The target is the manganese transport regulator from Bacillota.

Target sequence: MKIYASGEDYLEAILMLQKKNGMVRSIDLARHMEVSKPSVSHAVKTLREGGFLTMDEDYCLHLTEVGREVAEKIYERHRFFTEQLVASGVDLETAEQEACRMEHAISEDSFQKLKEKVHGTD

Starting nanobody, numbered sequentially along the chain: DVQLQESGGGLVQAGGSLRLSCAASGSIDDFLLIGWWRQAPGKEREFVARILNSGIIQLADSVKGRFTISIDSAENTLALQMNRLKPEDTAVYYCFAYYYGGYWGQGTQVTVSS

Modelled complex:
Amino acid sequence: MKIYASGEDYLEAILMLQKKNGMVRSIDLARHMEVSKPSVSHAVKTLREGGFLTMDEDYCLHLTEVGREVAEKIYERHRFFTEQLVASGVDLETAEQEACRMEHAISEDSFQKLKEKVHGTD
Amino acid sequence: DVQLQESGGGLVQAGGSLRLSCAASGSIDDFLLIGWWRQAPGKEREFVARILNSGIIQLADSVKGRFTISIDSAENTLALQMNRLKPEDTAVYYCFAYYYGGYWGQGTQVTVSS
Repeated sequence: MKIYASGEDYLEAILMLQKKNGMVRSIDLARHMEVSKPSVSHAVKTLREGGFLTMDEDYCLHLTEVGREVAEKIYERHRFFTEQLVASGVDLETAEQEACRMEHAISEDSFQKLKEKVHGTD
Repeated sequence: DVQLQESGGGLVQAGGSLRLSCAASGSIDDFLLIGWWRQAPGKEREFVARILNSGIIQLADSVKGRFTISIDSAENTLALQMNRLKPEDTAVYYCFAYYYGGYWGQGTQVTVSS
């Protein structure tokens, strides 16, 4: 069951795969996110129409500036929550899974205030 | 697109010491964490030691007091100093880094003879 987070999850996944492998295709997304090819095709079409993503003649996916901005903000939350959970003793796999759920639930303003609070304490 | 290359493995007598090194292609200061896991024959890969971006060091109970983990920022390398080695420490040791996802090195064999 997906709410709104699927679009942000796809953009974040594209960012991560681009950093990891350089080139990203729909099959890479399907494998990475463990979702069906039809689901990927639908999400990619929606994100392209929205101006977050482009596809070149070799079927490689590229984030637009707007898409990258979204992806990087979501990844920043992912990284922060993962690190805090691991530092608190949560195993990395669990921390990553829980961070994935948390990263969509928080507003940007709340996240920045939380981040300031954590980094402002010793 | 982080690449990790381990070195320093080998054969050592019980009670001896060995120092492992892991060279990284990306700046270690940018990683969320970097560390060592190991896998003995017929067993699952297990955590050994890691350093979080915050500087927090975490060690498995089985190696506390014997192993020390450190980063050389100038050389962009991670090190694992292993002292008072036991036959139970025999394993392939893997460097692992988390940066936009996880990356594993190819591993280096450590064999501790009794």

All structures here are modeled, so every effect on binding is a prediction rather than a measurement.

The first mutant carries N53->H in the binder's CDR2, and our model estimates that binding is essentially unchanged. N53 only grazes target R79 and E83, whereas the histidine variant makes a backbone hydrogen bond to E83. Elsewhere, binder L33 gains packing against target L92, but hydrogen bonds to target K19, H78 and R79 disappear, so the gains and losses may cancel. The starting design remains the reference, the best design so far and the parent of each new mutant.

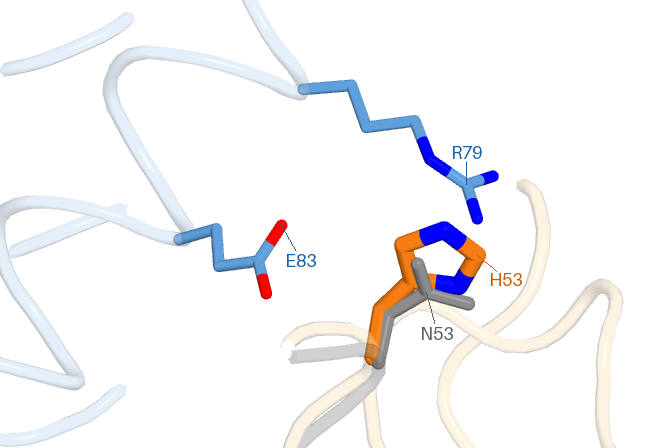
N53->H beside target R79 and E83, with the old side chain gray, the new one orange and target residues blue. Dashes in these pictures mark polar contacts in a single prediction; only those that persist from model to model count as bonds in the text.

The substitution Y100->F, in CDR3, likely leaves complex formation unaffected. The tyrosine lies against target L15, M16, K19 and Y75, with a backbone hydrogen bond to Y75. Phenylalanine loses that bond but covers a similar patch made of M16, K19, K20 and Y75, which suggests that the hydroxyl adds little here. The reference keeps Y100.

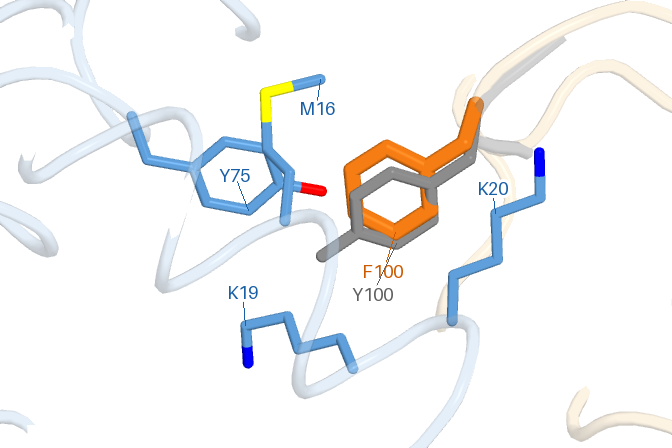
Y100->F among target M16, K19, K20 and Y75, with the old binder laid onto the new pose.

With D30->S in CDR1 and I56->T in CDR2, the interaction with the target is predicted to suffer. In the reference, D30 makes a backbone hydrogen bond to target R79, and I56 just brushes target A87. The mutant cannot be placed reliably, so its contacts offer no explanation, and neither substitution can be blamed alone. Both are discarded.

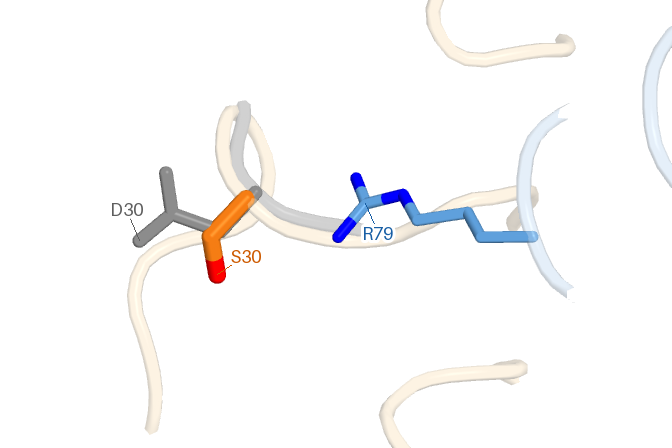
D30->S beside target R79.

By the model's reckoning, the CDR3 mutant Y98->L is about as good a binder as the reference. The tyrosine hydrogen-bonds to target H78 and E96 and also rests against E96. Leucine preserves only the packing, so those hydrogen bonds seem to bring little net benefit, perhaps because water serves as an equally good partner. Y98 stays in place.

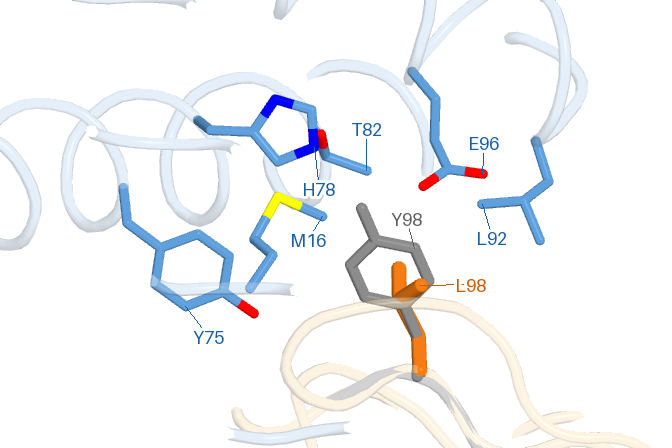
Y98->L with target M16, Y75, H78, T82, L92 and E96.

The complex formed with the binder bearing S54->N, in CDR2, is likely looser than with the reference. S54 makes a backbone hydrogen bond to target E83. A larger amide might fit poorly where the chains approach so closely, but the mutant's position on the target is too uncertain to show this. Serine is retained.

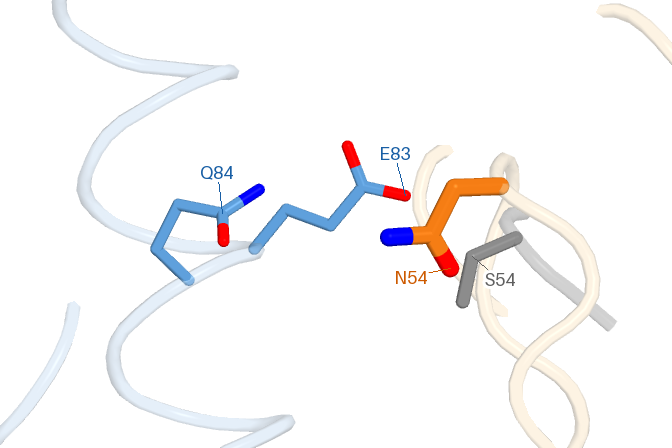
S54->N near target E83 and Q84.

For R50->P, also in CDR2, our model estimates diminished binding. The arginine has only glancing contact with target V86, V90 and L92, and the mutant has no dependable bound arrangement, so contacts do not explain the result. Proline restricts the backbone and lacks an amide hydrogen, which could distort the strand leading into the loop. The reference is unchanged.

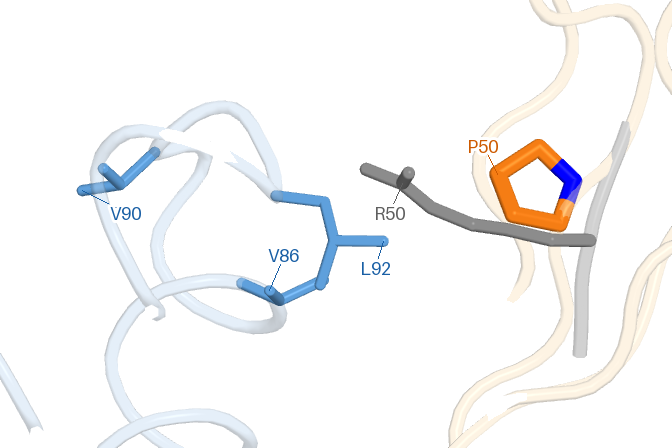
R50->P near target V86, V90 and L92, with the mutant laid onto the earlier design's pose.

The CDR2 substitution L52->F likely favors complex formation. Leucine sits against target V86 and A87, and the broader aromatic ring extends that coverage along the helix to E83. The binder also shifts: its R50 replaces its Q58 in hydrogen-bonding to the backbone of target V86, Q58 settles against target A87, and N53 bonds to target R79. Hydrogen bonds to target K19 and H78 are lost, but the fuller fit around CDR2 appears to outweigh them. This mutant becomes the reference.

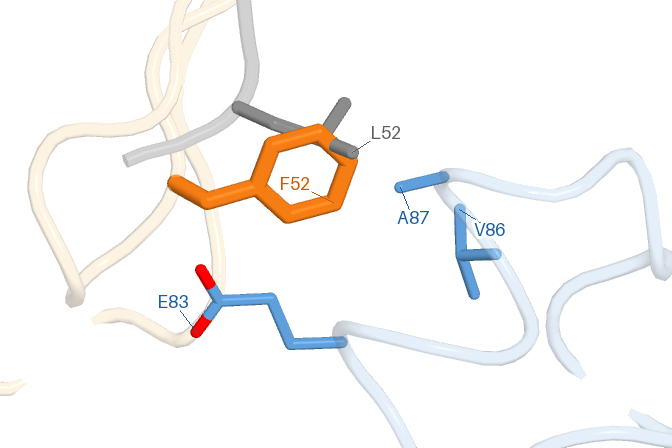
L52->F against target E83, V86 and A87.

When F52->H is combined with Y98->F, the predicted interaction suffers greatly. Histidine puts a smaller, more polar ring where F52 covers target E83, V86 and A87, while phenylalanine lacks the hydroxyl that Y98 offers to target E96. The earlier tolerance of leucine at 98 casts suspicion on position 52, but the substitutions are not separated here, and the mutant cannot be positioned with confidence. Neither is kept.

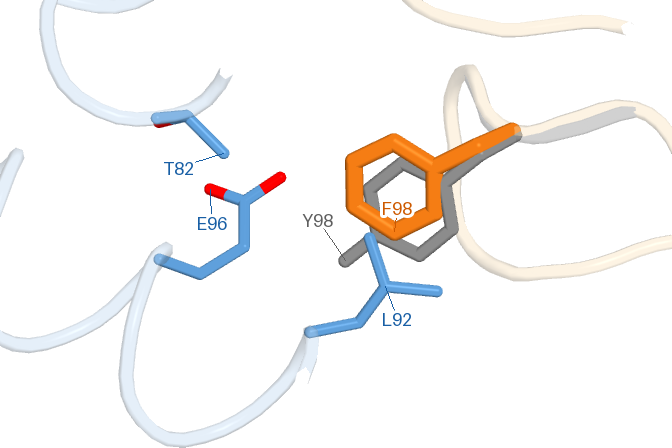
Y98->F near target T82, L92 and E96, with the mutant laid onto the earlier design's pose.

The model reckons the S54->E mutant a far weaker binder than the reference. S54 now engages target E83 through both a backbone and a side-chain hydrogen bond. Glutamate would bring extra bulk and a negative charge next to that carboxylate. Crowding and repulsion are both plausible, although no trustworthy structure of the mutant complex confirms them. Serine stays.

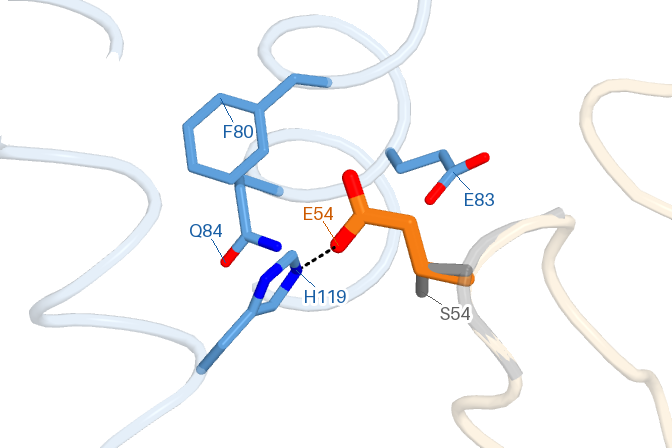
S54->E with target F80, E83, Q84 and H119.

The binder bearing I56->R and Y98->K likely forms a tighter complex than the reference does. Where isoleucine scarcely reaches target E83 and Q84, R56 makes a salt bridge with E83, hydrogen-bonds to Q84 and leans on A87. K98 preserves the tyrosine's packing against target L92 and E96, and replaces the hydrogen bond to E96 with a salt bridge. Matching positive side chains to acidic sites probably outweighs a few contacts lost elsewhere, though the credit cannot be divided between the two. Both enter the reference.

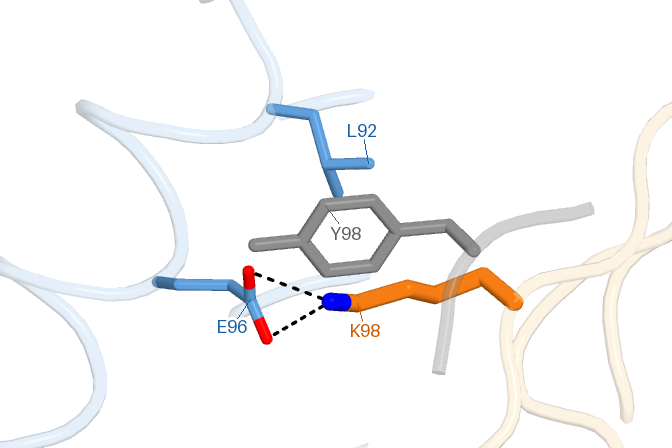
Y98->K beside target L92 and E96.

Our model estimates that L33->Q in CDR1, together with Y99->A in CDR3, diminishes binding. Position 33 lies at the fringe of target V86 with either side chain, while alanine gives up the faint contact of Y99 with target Y75. Farther away, binder R56 loses its salt bridge with target E83, and binder S54 parts from target H119. The cost may therefore be indirect, and it cannot be assigned to one substitution. The pair is dropped.

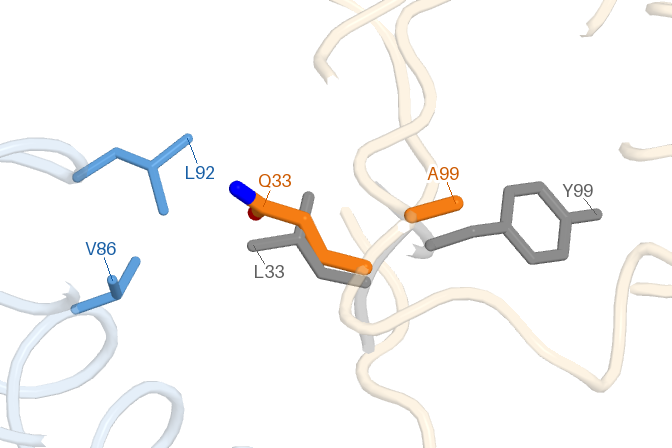
The L33->Q, Y99->A mutant, with target V86 and L92.

The CDR3 substitution Y100->D likely favors formation of the complex. In the current reference, the tyrosine lies across target M16, L17, K20 and H32 and hydrogen-bonds to H32. Aspartate touches only K20 and H32, but forms a salt bridge with the lysine. Binder D1 also pairs with K20, and binder Y99 now packs against target M16 and bonds to its backbone. Charge pairing, helped by a neighbor taking over some of the packing, seems to more than repay the lost ring. D100 joins the reference.

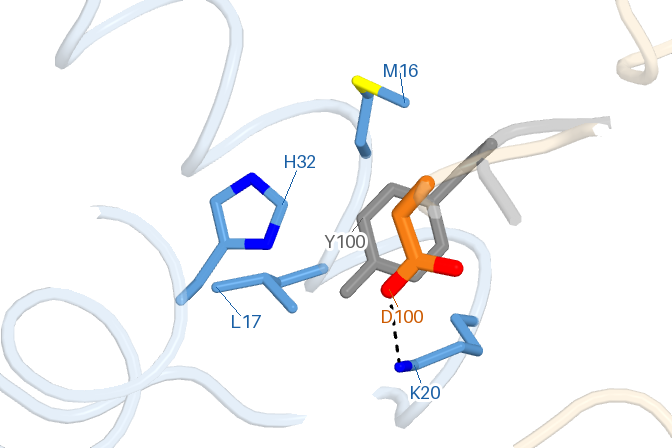
Y100->D among target M16, L17, K20 and H32.

The modeled interaction between the target and the S54->V mutant suffers severely. Serine hydrogen-bonds to target E83, whereas valine makes only marginal contact with E83 and H119. Its branched, nonpolar side chain has no hydroxyl to offer the carboxylate and may also be awkward in a space suited to serine. The substitution is rejected.

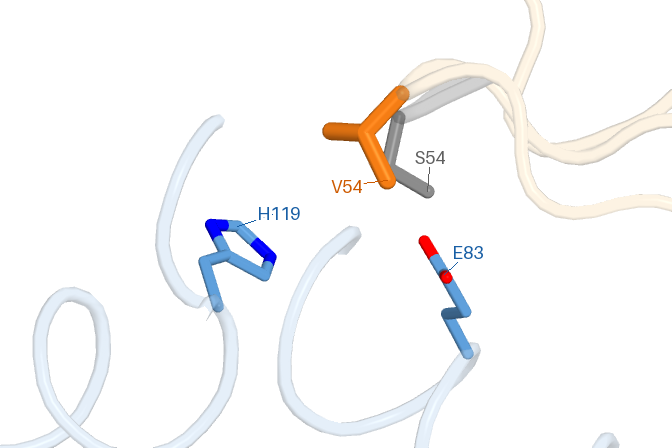
S54->V near target E83 and H119.

By the model's reckoning, the S54->R mutant binds more weakly than the reference. In place of the serine's hydrogen bond to target E83, arginine makes salt bridges with target E83 and D122, packs against E83 and H119, and hydrogen-bonds to H119. These richer contacts do not explain the outcome. One possibility is that accommodating and immobilizing so long a side chain costs more than they return. S54 is kept.

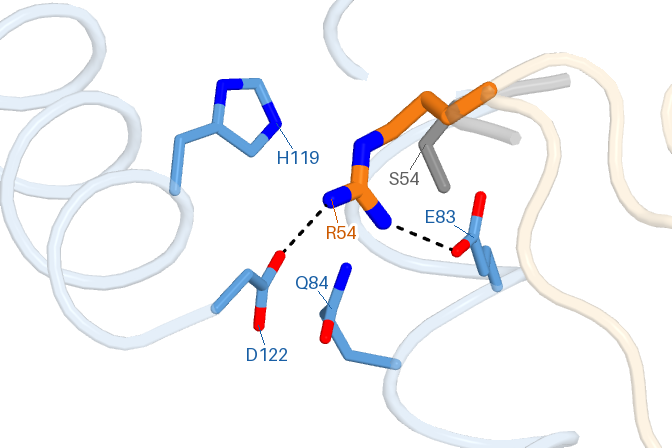
S54->R with target E83, Q84, H119 and D122.

With N53->A and Y99->P in the binder, the complex is likely looser than with the reference. Alanine forfeits the hydrogen bond and packing of N53 with target R79. Proline keeps no stable contact, whereas Y99 lies against target M16 and Y75 and bonds to the M16 backbone. The salt bridges from binder D1 to target K20 and from binder D30 to target K19 also vanish. Either substitution could account for the decline, and neither is carried forward.

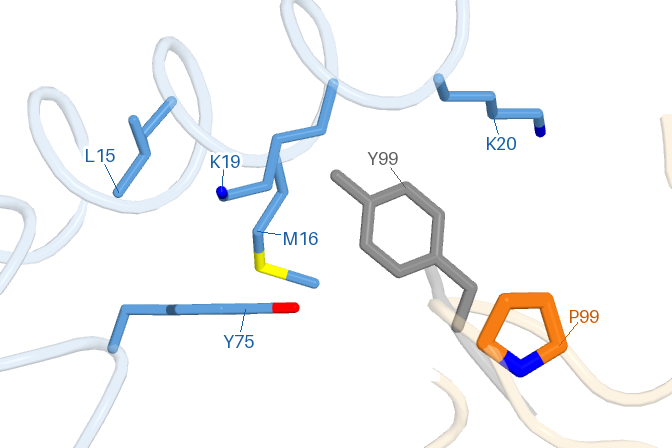
Y99->P with target L15, M16, K19, K20 and Y75.

Our model estimates that D100->M sharply diminishes binding. Methionine spreads over target M16, L17, K20 and H32, much as tyrosine did, but cannot reproduce the aspartate's salt bridge with K20. Together with the results for tyrosine and phenylalanine, this suggests that negative charge is worth more at this position than broad nonpolar contact. The reference retains D100.

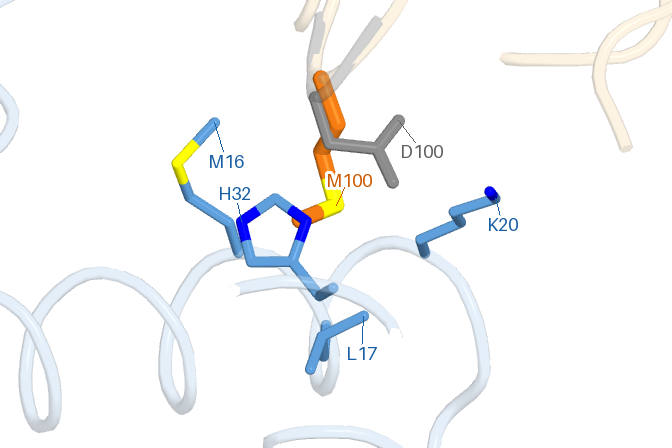
D100->M among target M16, L17, K20 and H32.

The reversion F52->L likely disfavors complex formation, and by a wide margin. Leucine touches the same target residues as phenylalanine, E83, V86 and A87, so its partners alone do not account for the loss. However, binder Q58 loses its packing and its hydrogen bond to the backbone of target A87, and new contacts from binder L33 and S54 apparently fail to compensate. The ring may help seat the whole loop on the helix. F52 stays.

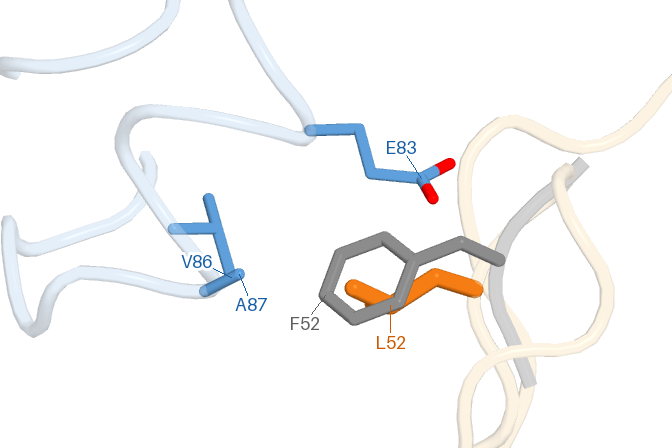
F52->L against target E83, V86 and A87.

The interaction between the target and the K98->N mutant is expected to suffer. Lysine lies along target L92 and E96 and ends in a salt bridge with E96. The shorter, neutral asparagine keeps only the L92 contact, and binder D30 also loses its salt bridge with target K19. Both reach and positive charge appear useful here, so K98 is retained.

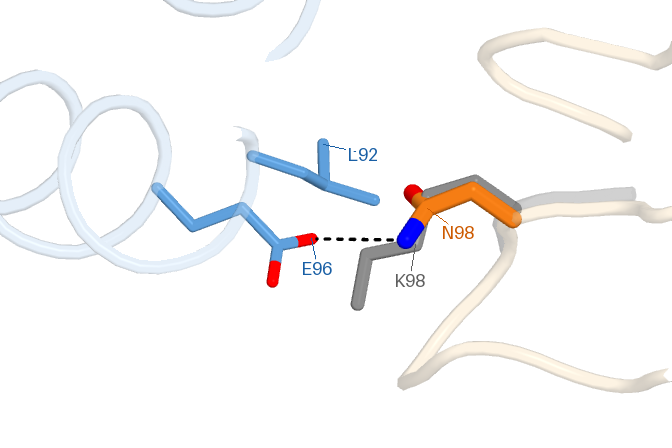
K98->N beside target L92 and E96.

The best design overall carries L52->F, I56->R, Y98->K and Y100->D. It is predicted to bind far better than the starting nanobody, although confidence in its modeled interface is only moderate.

Final sequence: DVQLQESGGGLVQAGGSLRLSCAASGSIDDFLLIGWWRQAPGKEREFVARIFNSGRIQLADSVKGRFTISIDSAENTLALQMNRLKPEDTAVYYCFAKYDGGYWGQGTQVTVSS

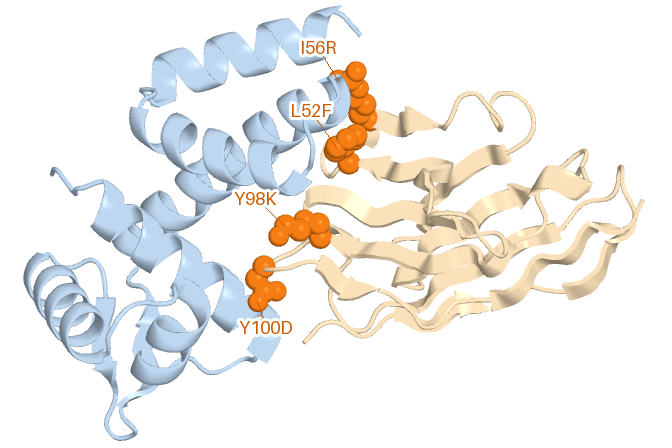
The whole final complex, with the target pale blue, the binder pale orange and the side chains that differ from the start shown as orange spheres.

The predictions favor a binder that covers the target helix running through R79 to A87 and pairs with the charges nearby. On that helix, binder position 52 does best with phenylalanine, spanning target E83, V86 and A87. It is supported by binder L32 against target R79, T82 and E83, and by hydrogen bonds from binder N53 to target R79 and from binder Q58 to the backbone of target A87. Position 54 favors a small serine bonded to target E83. Arginine is compatible with position 56, but its separate contribution is untested, and in the final complex it only rests against target A87.

In CDR3, the predictions favor a long, positive side chain at 98 to meet target E96, with binder F96 and K98 both against target L92. They also favor a short, negative side chain at 100 to meet target K20. Between these charges, binder Y99 covers target M16 and Y75, while the acidic binder residues D1 and D30 pair with target K20 and K19, respectively.

The changes to avoid, by the same predictions, are leucine at 52, larger residues at 54 whatever their charge, proline at 50, and the loss of charge through asparagine at 98 or methionine at 100. Replacing Y99 also looks risky, though that evidence comes only from double mutants. As arginine at 54 and methionine at 100 illustrate, touching more of this target does not by itself improve predicted binding; the size and charge of each side chain need to suit its site.